# Editing a minibinder against a Bacillaceae phosphopantetheine-containing protein

The target is a phosphopantetheine-containing protein from Bacillaceae.

Target sequence: MRKKINRSENVKNIETLNTDEQIRNTLLEILTNYINEDGEFIAEFIDSLDFIEVILSIESEFDVEFDDEMLTFESLADLDYLIGYIREKVSV

Starting binder: SVEDELIKLIEKIAEKLQEVKEGKVKSEEEKPEYVRALIKLLRELQEFMEENGVSESNPRVIRFKAILKETKDLLKQ

Modelled complex:
Amino acid sequence: MRKKINRSENVKNIETLNTDEQIRNTLLEILTNYINEDGEFIAEFIDSLDFIEVILSIESEFDVEFDDEMLTFESLADLDYLIGYIREKVSV
Amino acid sequence: SVEDELIKLIEKIAEKLQEVKEGKVKSEEEKPEYVRALIKLLRELQEFMEENGVSESNPRVIRFKAILKETKDLLKQ
């Protein structure tokens, strides 16, 4: 079975949706112990080192740096906002 | 030298980790500044290692990661 997907039919939709979906899936992996599949927190960060480790993991996976103002728990609480933030950071 | 600068960076971070172990970062007002300072030092260490070809196998790095793990374990008790 060949691995070619329907690139010509869905290039525009796939690029936009897949980019956000790829970011979402990666974030869900990094945040696996803290949020559910819908991006809602199911556990609190245990300590500041857990938070720091999460921030650094996100930065490493996407090769970005958070702005100082975004180094807060609130930045991780809204997954859709975070996806958009990362998408803009990656495109620079 | 690269080894001397690596040791200095690791010592700075270890001092910050010691502050948490000793309970010197006590209030919610102090935590955001501590978190930002520690993130910036860890970024600096990562950049230094990449720029200078410092391996994860470097004995200083291995010891530092052990200190970091120990600190995390203490905070989770």

All structures and outcomes here are model predictions, not laboratory measurements.

## I39V, L75I and K76R

Assuming the binder acquires I39V, L75I and K76R, the complex is predicted to be about as stable as before. On helix 2, the shorter V39 keeps target I52 and L71 but loses I55. On helix 3, I75 keeps leucine's contacts, while R76 retains the salt bridge to target D50, adds one to D47 and rests against I46. These changes may offset each other. The starting design remains the parent.

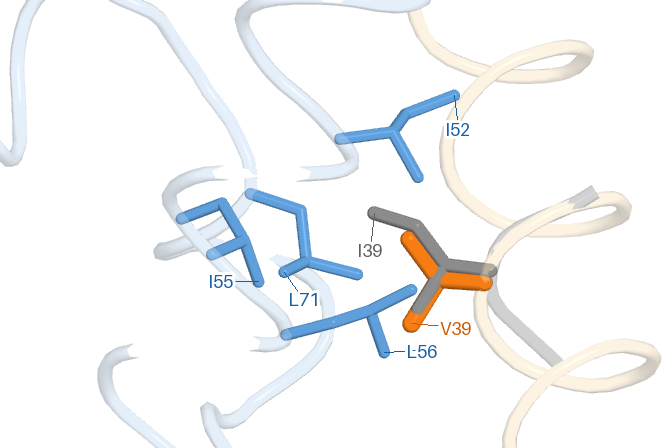
Binder I39V beside target I52, I55, L56 and L71, with the old side chain gray, the new one orange and target residues blue. Here and below, any dashes link polar atoms that lie close in one sampled model; the text goes by what most predictions agree on, which may be fewer bonds.

## R43Y, T71G and L75K

For R43Y, T71G and L75K, the predicted call is sharply reduced binding. The parent's R43, on helix 2, pairs with target E59 and hydrogen-bonds to the F66 backbone, while binder T71 and L75 cover target L49. The mutant has no reliable pose, but losing that charge and disturbing the hydrophobic cover could both hurt.

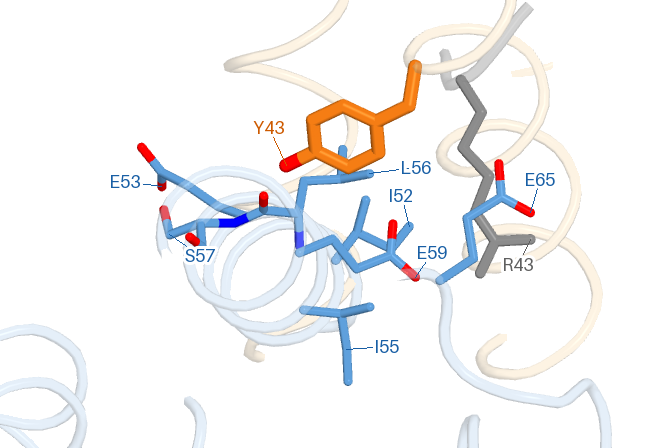
Binder R43Y, overlaid on the parent's pose, near target L56, E59 and E65.

## K40R and E56G

Modelling K40R with E56G suggests poorer binding. The parent's K40 forms a salt bridge with target D68, whereas its loop residue E56 has no steady partner on the target. Arginine keeps the charge and the mutant's placement is uncertain, so the contacts don't explain the loss.

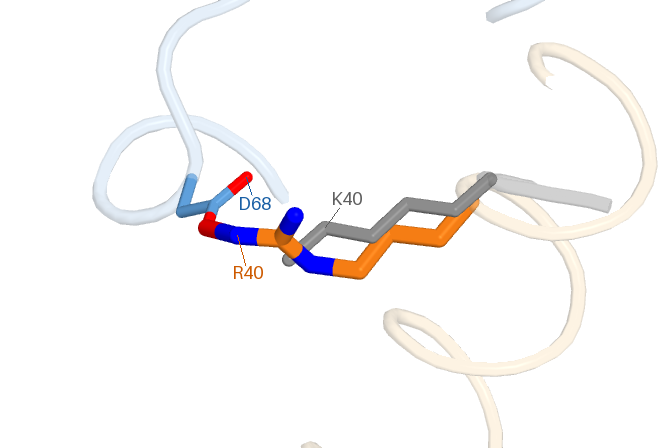
Binder K40R beside target D68.

## E3Y, I10V and I39V

Here's my read on E3Y, I10V and I39V: a large loss in predicted affinity. No dependable complex emerges. Binder E3 and I10, on helix 1, make no consistent target contact in the parent, and I39V is tolerated in the first mutant. Trimming two isoleucines might loosen the binder's own fold, though that is a guess.

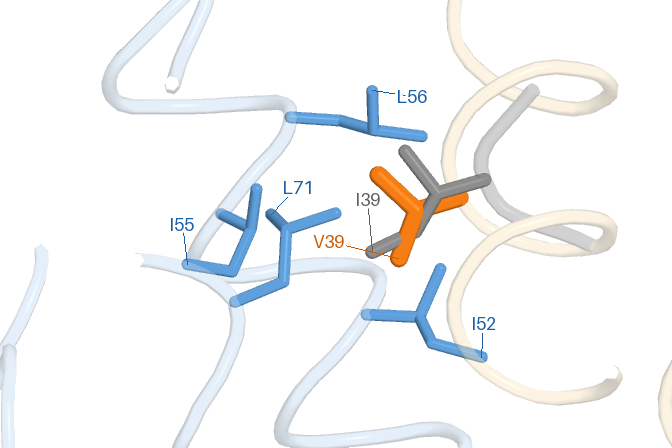
Binder I39V with target I52, I55, L56 and L71.

## L17W, L42A and R43Y

Introduced into the binder, L17W, L42A and R43Y give a computed affinity that is badly compromised. In the parent, L17 meets target L49 and L42 meets target L56. The mutant cannot be placed with confidence. Crowding at 17, a cavity at 42 and the missing charge at 43 are all plausible causes.

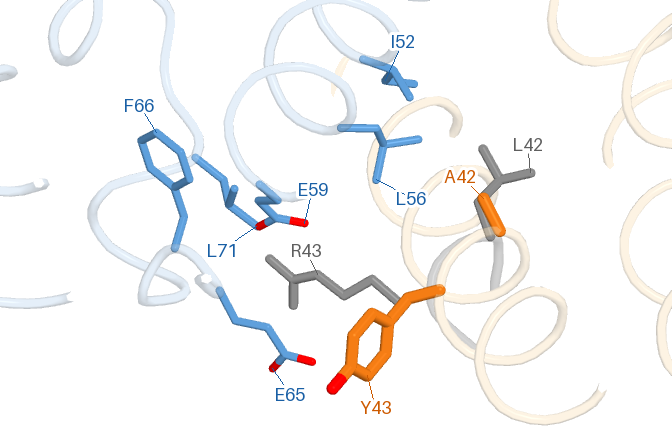
Binder R43Y and L42A, overlaid on the parent's pose, near target L56, E59, E65 and F66.

## V35I and R43G

Under V35I and R43G, the interface is expected to become much weaker. Isoleucine adds just one carbon where binder V35 meets target F51 and I52. Glycine removes the whole R43 side chain and tends to destabilize helices, making it my main suspect, although there is no trustworthy pose to check.

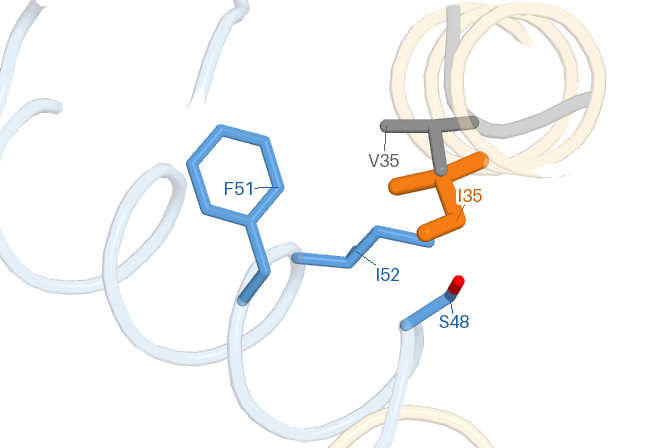
Binder V35I, overlaid on the parent's pose, beside target S48, F51 and I52.

## Y34F, V35I and R36I

If the binder takes on Y34F, V35I and R36I, the modelled complex is more stable. The partners are unchanged: I35 lies against target F51 and I52, I36 against target D68 and L71, and F34 has no steady contact. The isoleucines may fit this largely nonpolar surface better, but no edit is tested alone. This mutant becomes the parent.

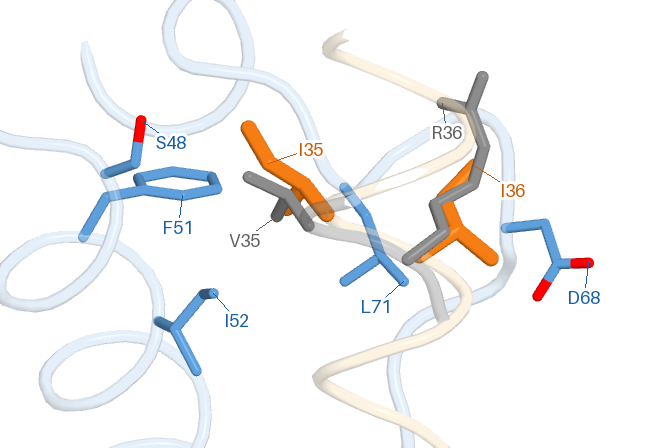
Binder V35I and R36I with target S48, F51, I52, D68 and L71.

## L38A, I39V and K40R

The predicted call on L38A, I39V and K40R is little change in binding. A38 only grazes target I52, where leucine packed, V39 loses target I55, and R40 keeps the bridge to target D68. Elsewhere, binder E29 gains a backbone hydrogen bond with target S48, and K76 trades its bridge to target D50 for contact with I46. The gains may balance the thinner packing. The parent stays.

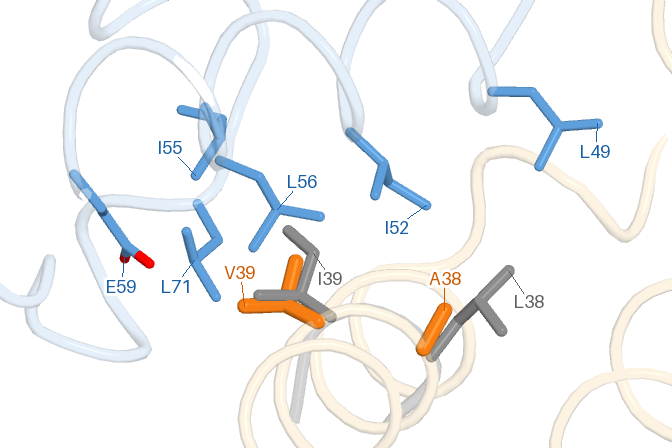
Binder I39V and L38A near target L49, I52, I55 and L71.

## I36V and L38R

The prediction for I36V and L38R suggests poorer binding. V36 holds target L71 but loses D68. R38 merely brushes target S48, L49 and I52, and a charge probably suits that greasy spot less than leucine does. Binder I39 also loses target I55, and a new hydrogen bond from E30 to target S48 apparently fails to compensate.

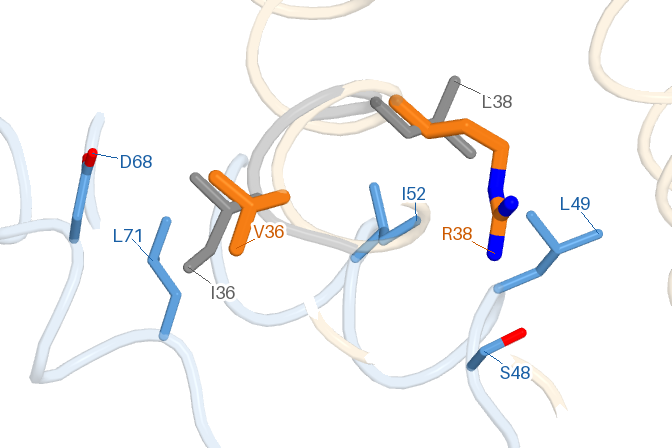
Binder I36V and L38R with target S48, L49, I52, D68 and L71.

## I36W and K76Y

My read on I36W with K76Y is a steep drop in computed affinity. W36 keeps target D68 and L71 and even hydrogen-bonds to the D68 backbone. However, Y76 gives up the salt bridge to target D50 to lean on F45, and binder R43 loses the bridge it makes to target E65 in the parent. The aromatic contacts seem a poor trade for two charge pairs.

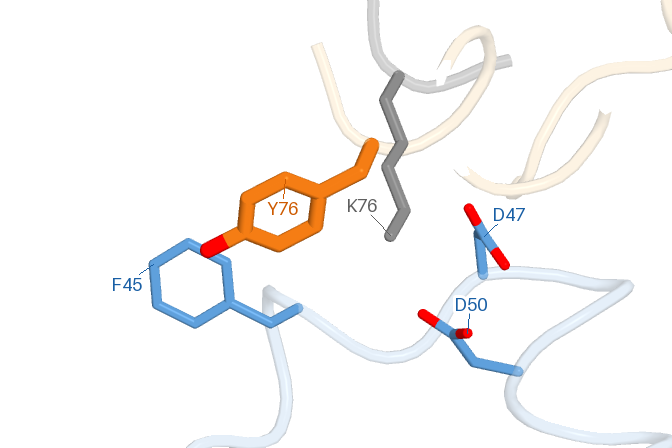
Binder K76Y beside target F45, D47 and D50.

## I39L, R43E and L68Q

Together, I39L, R43E and L68Q leave the predicted affinity severely compromised. The pose is unresolved, but E43 would face target E59 and E65, likely turning attraction into repulsion. L39 also reshapes a hydrophobic contact, and Q68 replaces a helix 3 leucine that only skims target L49 and E53.

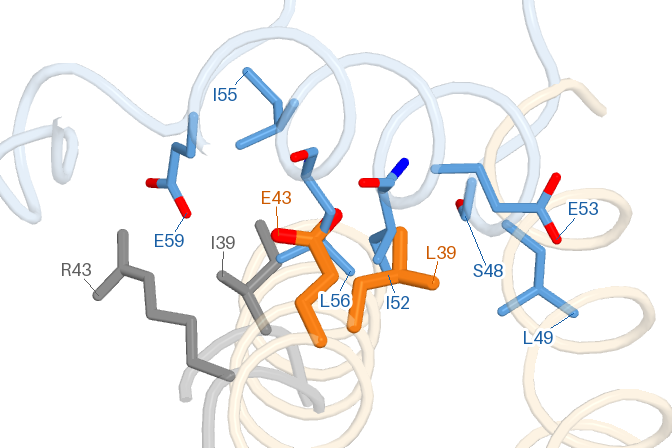
Binder R43E and I39L, overlaid on the parent's pose, near target I52, I55, L56 and E59.

## L17F, R43F and K76Y

With L17F, R43F and K76Y, the modelled interface becomes far weaker. Aromatics replace the side chains that pair with target E59, E65 and D50, and F17 adds bulk where leucine meets target L49. With no convincing pose, I can only infer that the lost charges matter.

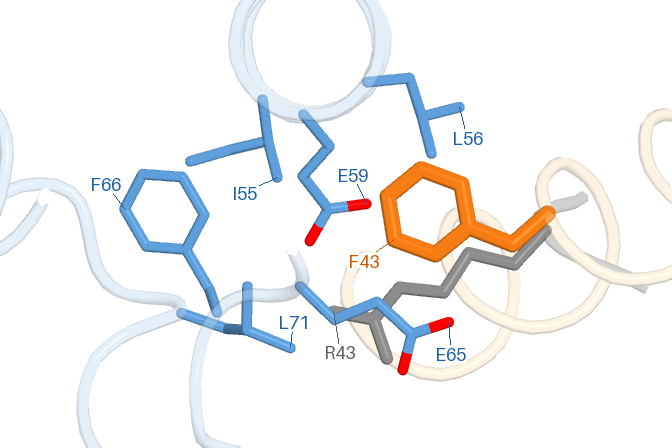
Binder R43F, overlaid on the parent's pose, near target E59, E65 and F66.

## R43K and L68M

Assuming the binder picks up R43K and L68M, the complex is predicted to be much less stable. K43 keeps both salt bridges and reaches target L56, but loses the hydrogen bond to the F66 backbone. That hints that arginine's branched head group offers more than charge. Binder M68 and K72 both lose touch with target L49, though, so the blame may be shared.

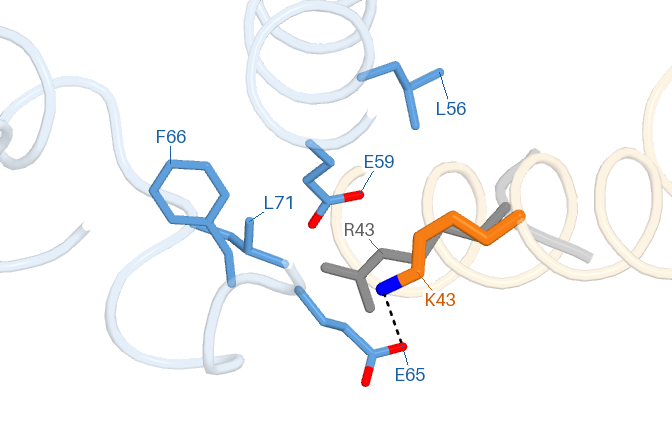
Binder R43K with target L56, E59, E65, F66 and L71.

## V20R and L68Y

For V20R and L68Y, the predicted call is enhanced binding. Where leucine hardly reaches, Y68 packs against target L49 and E53 and hydrogen-bonds to the L49 backbone. Binder F34 also gains target L49, and K76 gains target I46. Tyrosine's reach and hydroxyl offer a likely explanation, although R20, on helix 1 without a steady target contact, could help indirectly. Both edits enter the parent.

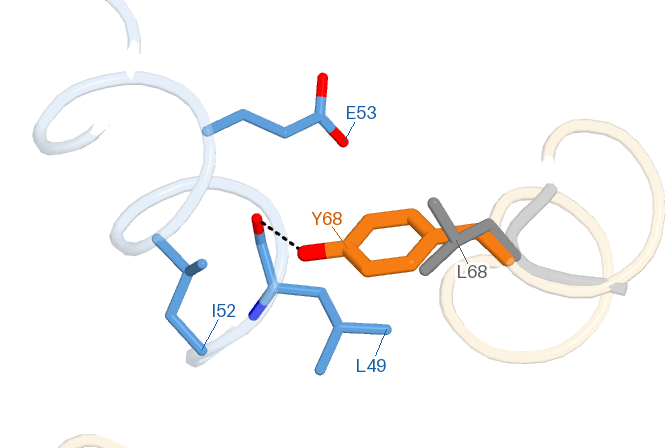
Binder L68Y beside target L49, I52 and E53.

## F34Y and Y68W

Modelling F34Y with Y68W suggests essentially unchanged binding. W68 covers target L49, I52 and E53 and moves its hydrogen bond to E53. Y34 loses target L49 and only grazes S48, while binder K76 loses target I46. Position 68 seems to accept either hydrogen-bonding aromatic, though opposing effects could be cancelling. The parent is kept.

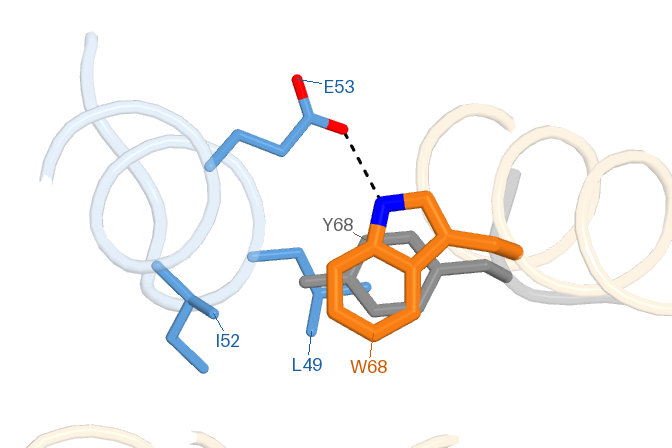
Binder Y68W beside target L49, I52 and E53.

## L17Q, F34M and I36V

Here's how I read L17Q, F34M and I36V: a major loss in expected affinity. The parent's L17 and F34 both contact target L49, and its I36 contacts target D68 and L71. The mutant's binding mode is unclear, but a polar group, a lost ring and a shorter branch could all erode that packing.

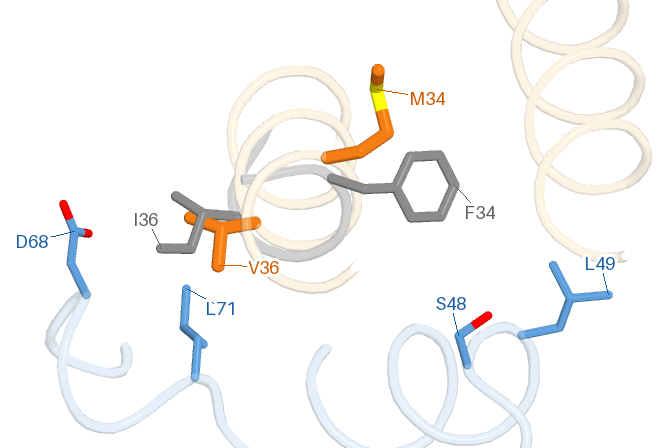
Binder I36V and F34M with target S48, L49, D68 and L71.

## I39E and K72R

Built into the binder, I39E and K72R give a heavily compromised affinity in the prediction. No firm pose results. E39 would push a negative charge against target I52, I55 and L71, which looks costly. R72 keeps the charge that pairs with target D50 and E53, though its bulk could also matter.

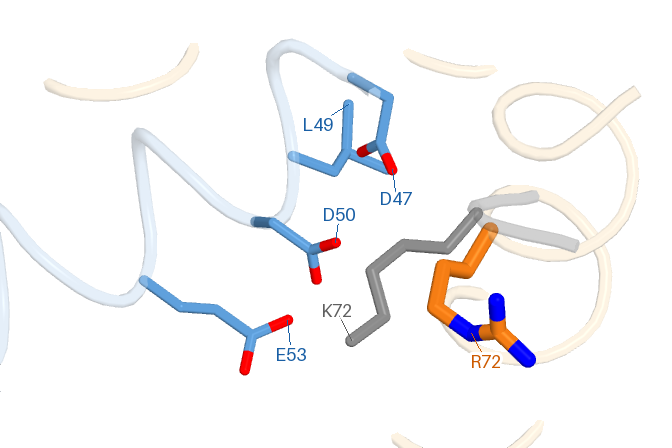
Binder K72R, overlaid on the parent's pose, near target D47, L49, D50 and E53.

## The resulting design

The best design carries V20R, Y34F, V35I, R36I and L68Y, and is predicted to bind far better than the start.

Final binder: SVEDELIKLIEKIAEKLQERKEGKVKSEEEKPEFIIALIKLLRELQEFMEENGVSESNPRVIRFKAIYKETKDLLKQ

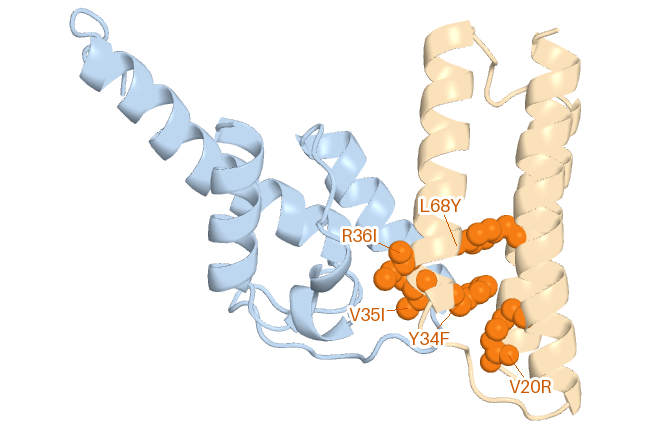
The final complex, with the target pale blue, the binder pale orange and side chains that differ from the start as orange spheres.

## What this target wants

The predictions favor a hydrophobic face on binder helix 2, with isoleucines at 35, 36 and 39 and leucines at 38 and 42 covering target F51, I52, I55, L56 and L71. Binder L17, F34, T71 and L75 surround target L49, along with a hydrogen-bonding aromatic, tyrosine or tryptophan, at 68.

Around that patch, they favor positive side chains: binder K40 for target D68, K72 and K76 for target D50 and, in K72's case, E53, and especially R43 for target E59, E65 and the F66 backbone. Every mutant replacing R43 fares far worse, even with lysine, although each carries other edits too.

With the same caution about combined edits, the predictions argue against charges at binder 38 or 39, replacing L17, and exchanging the charge at 76 for tyrosine.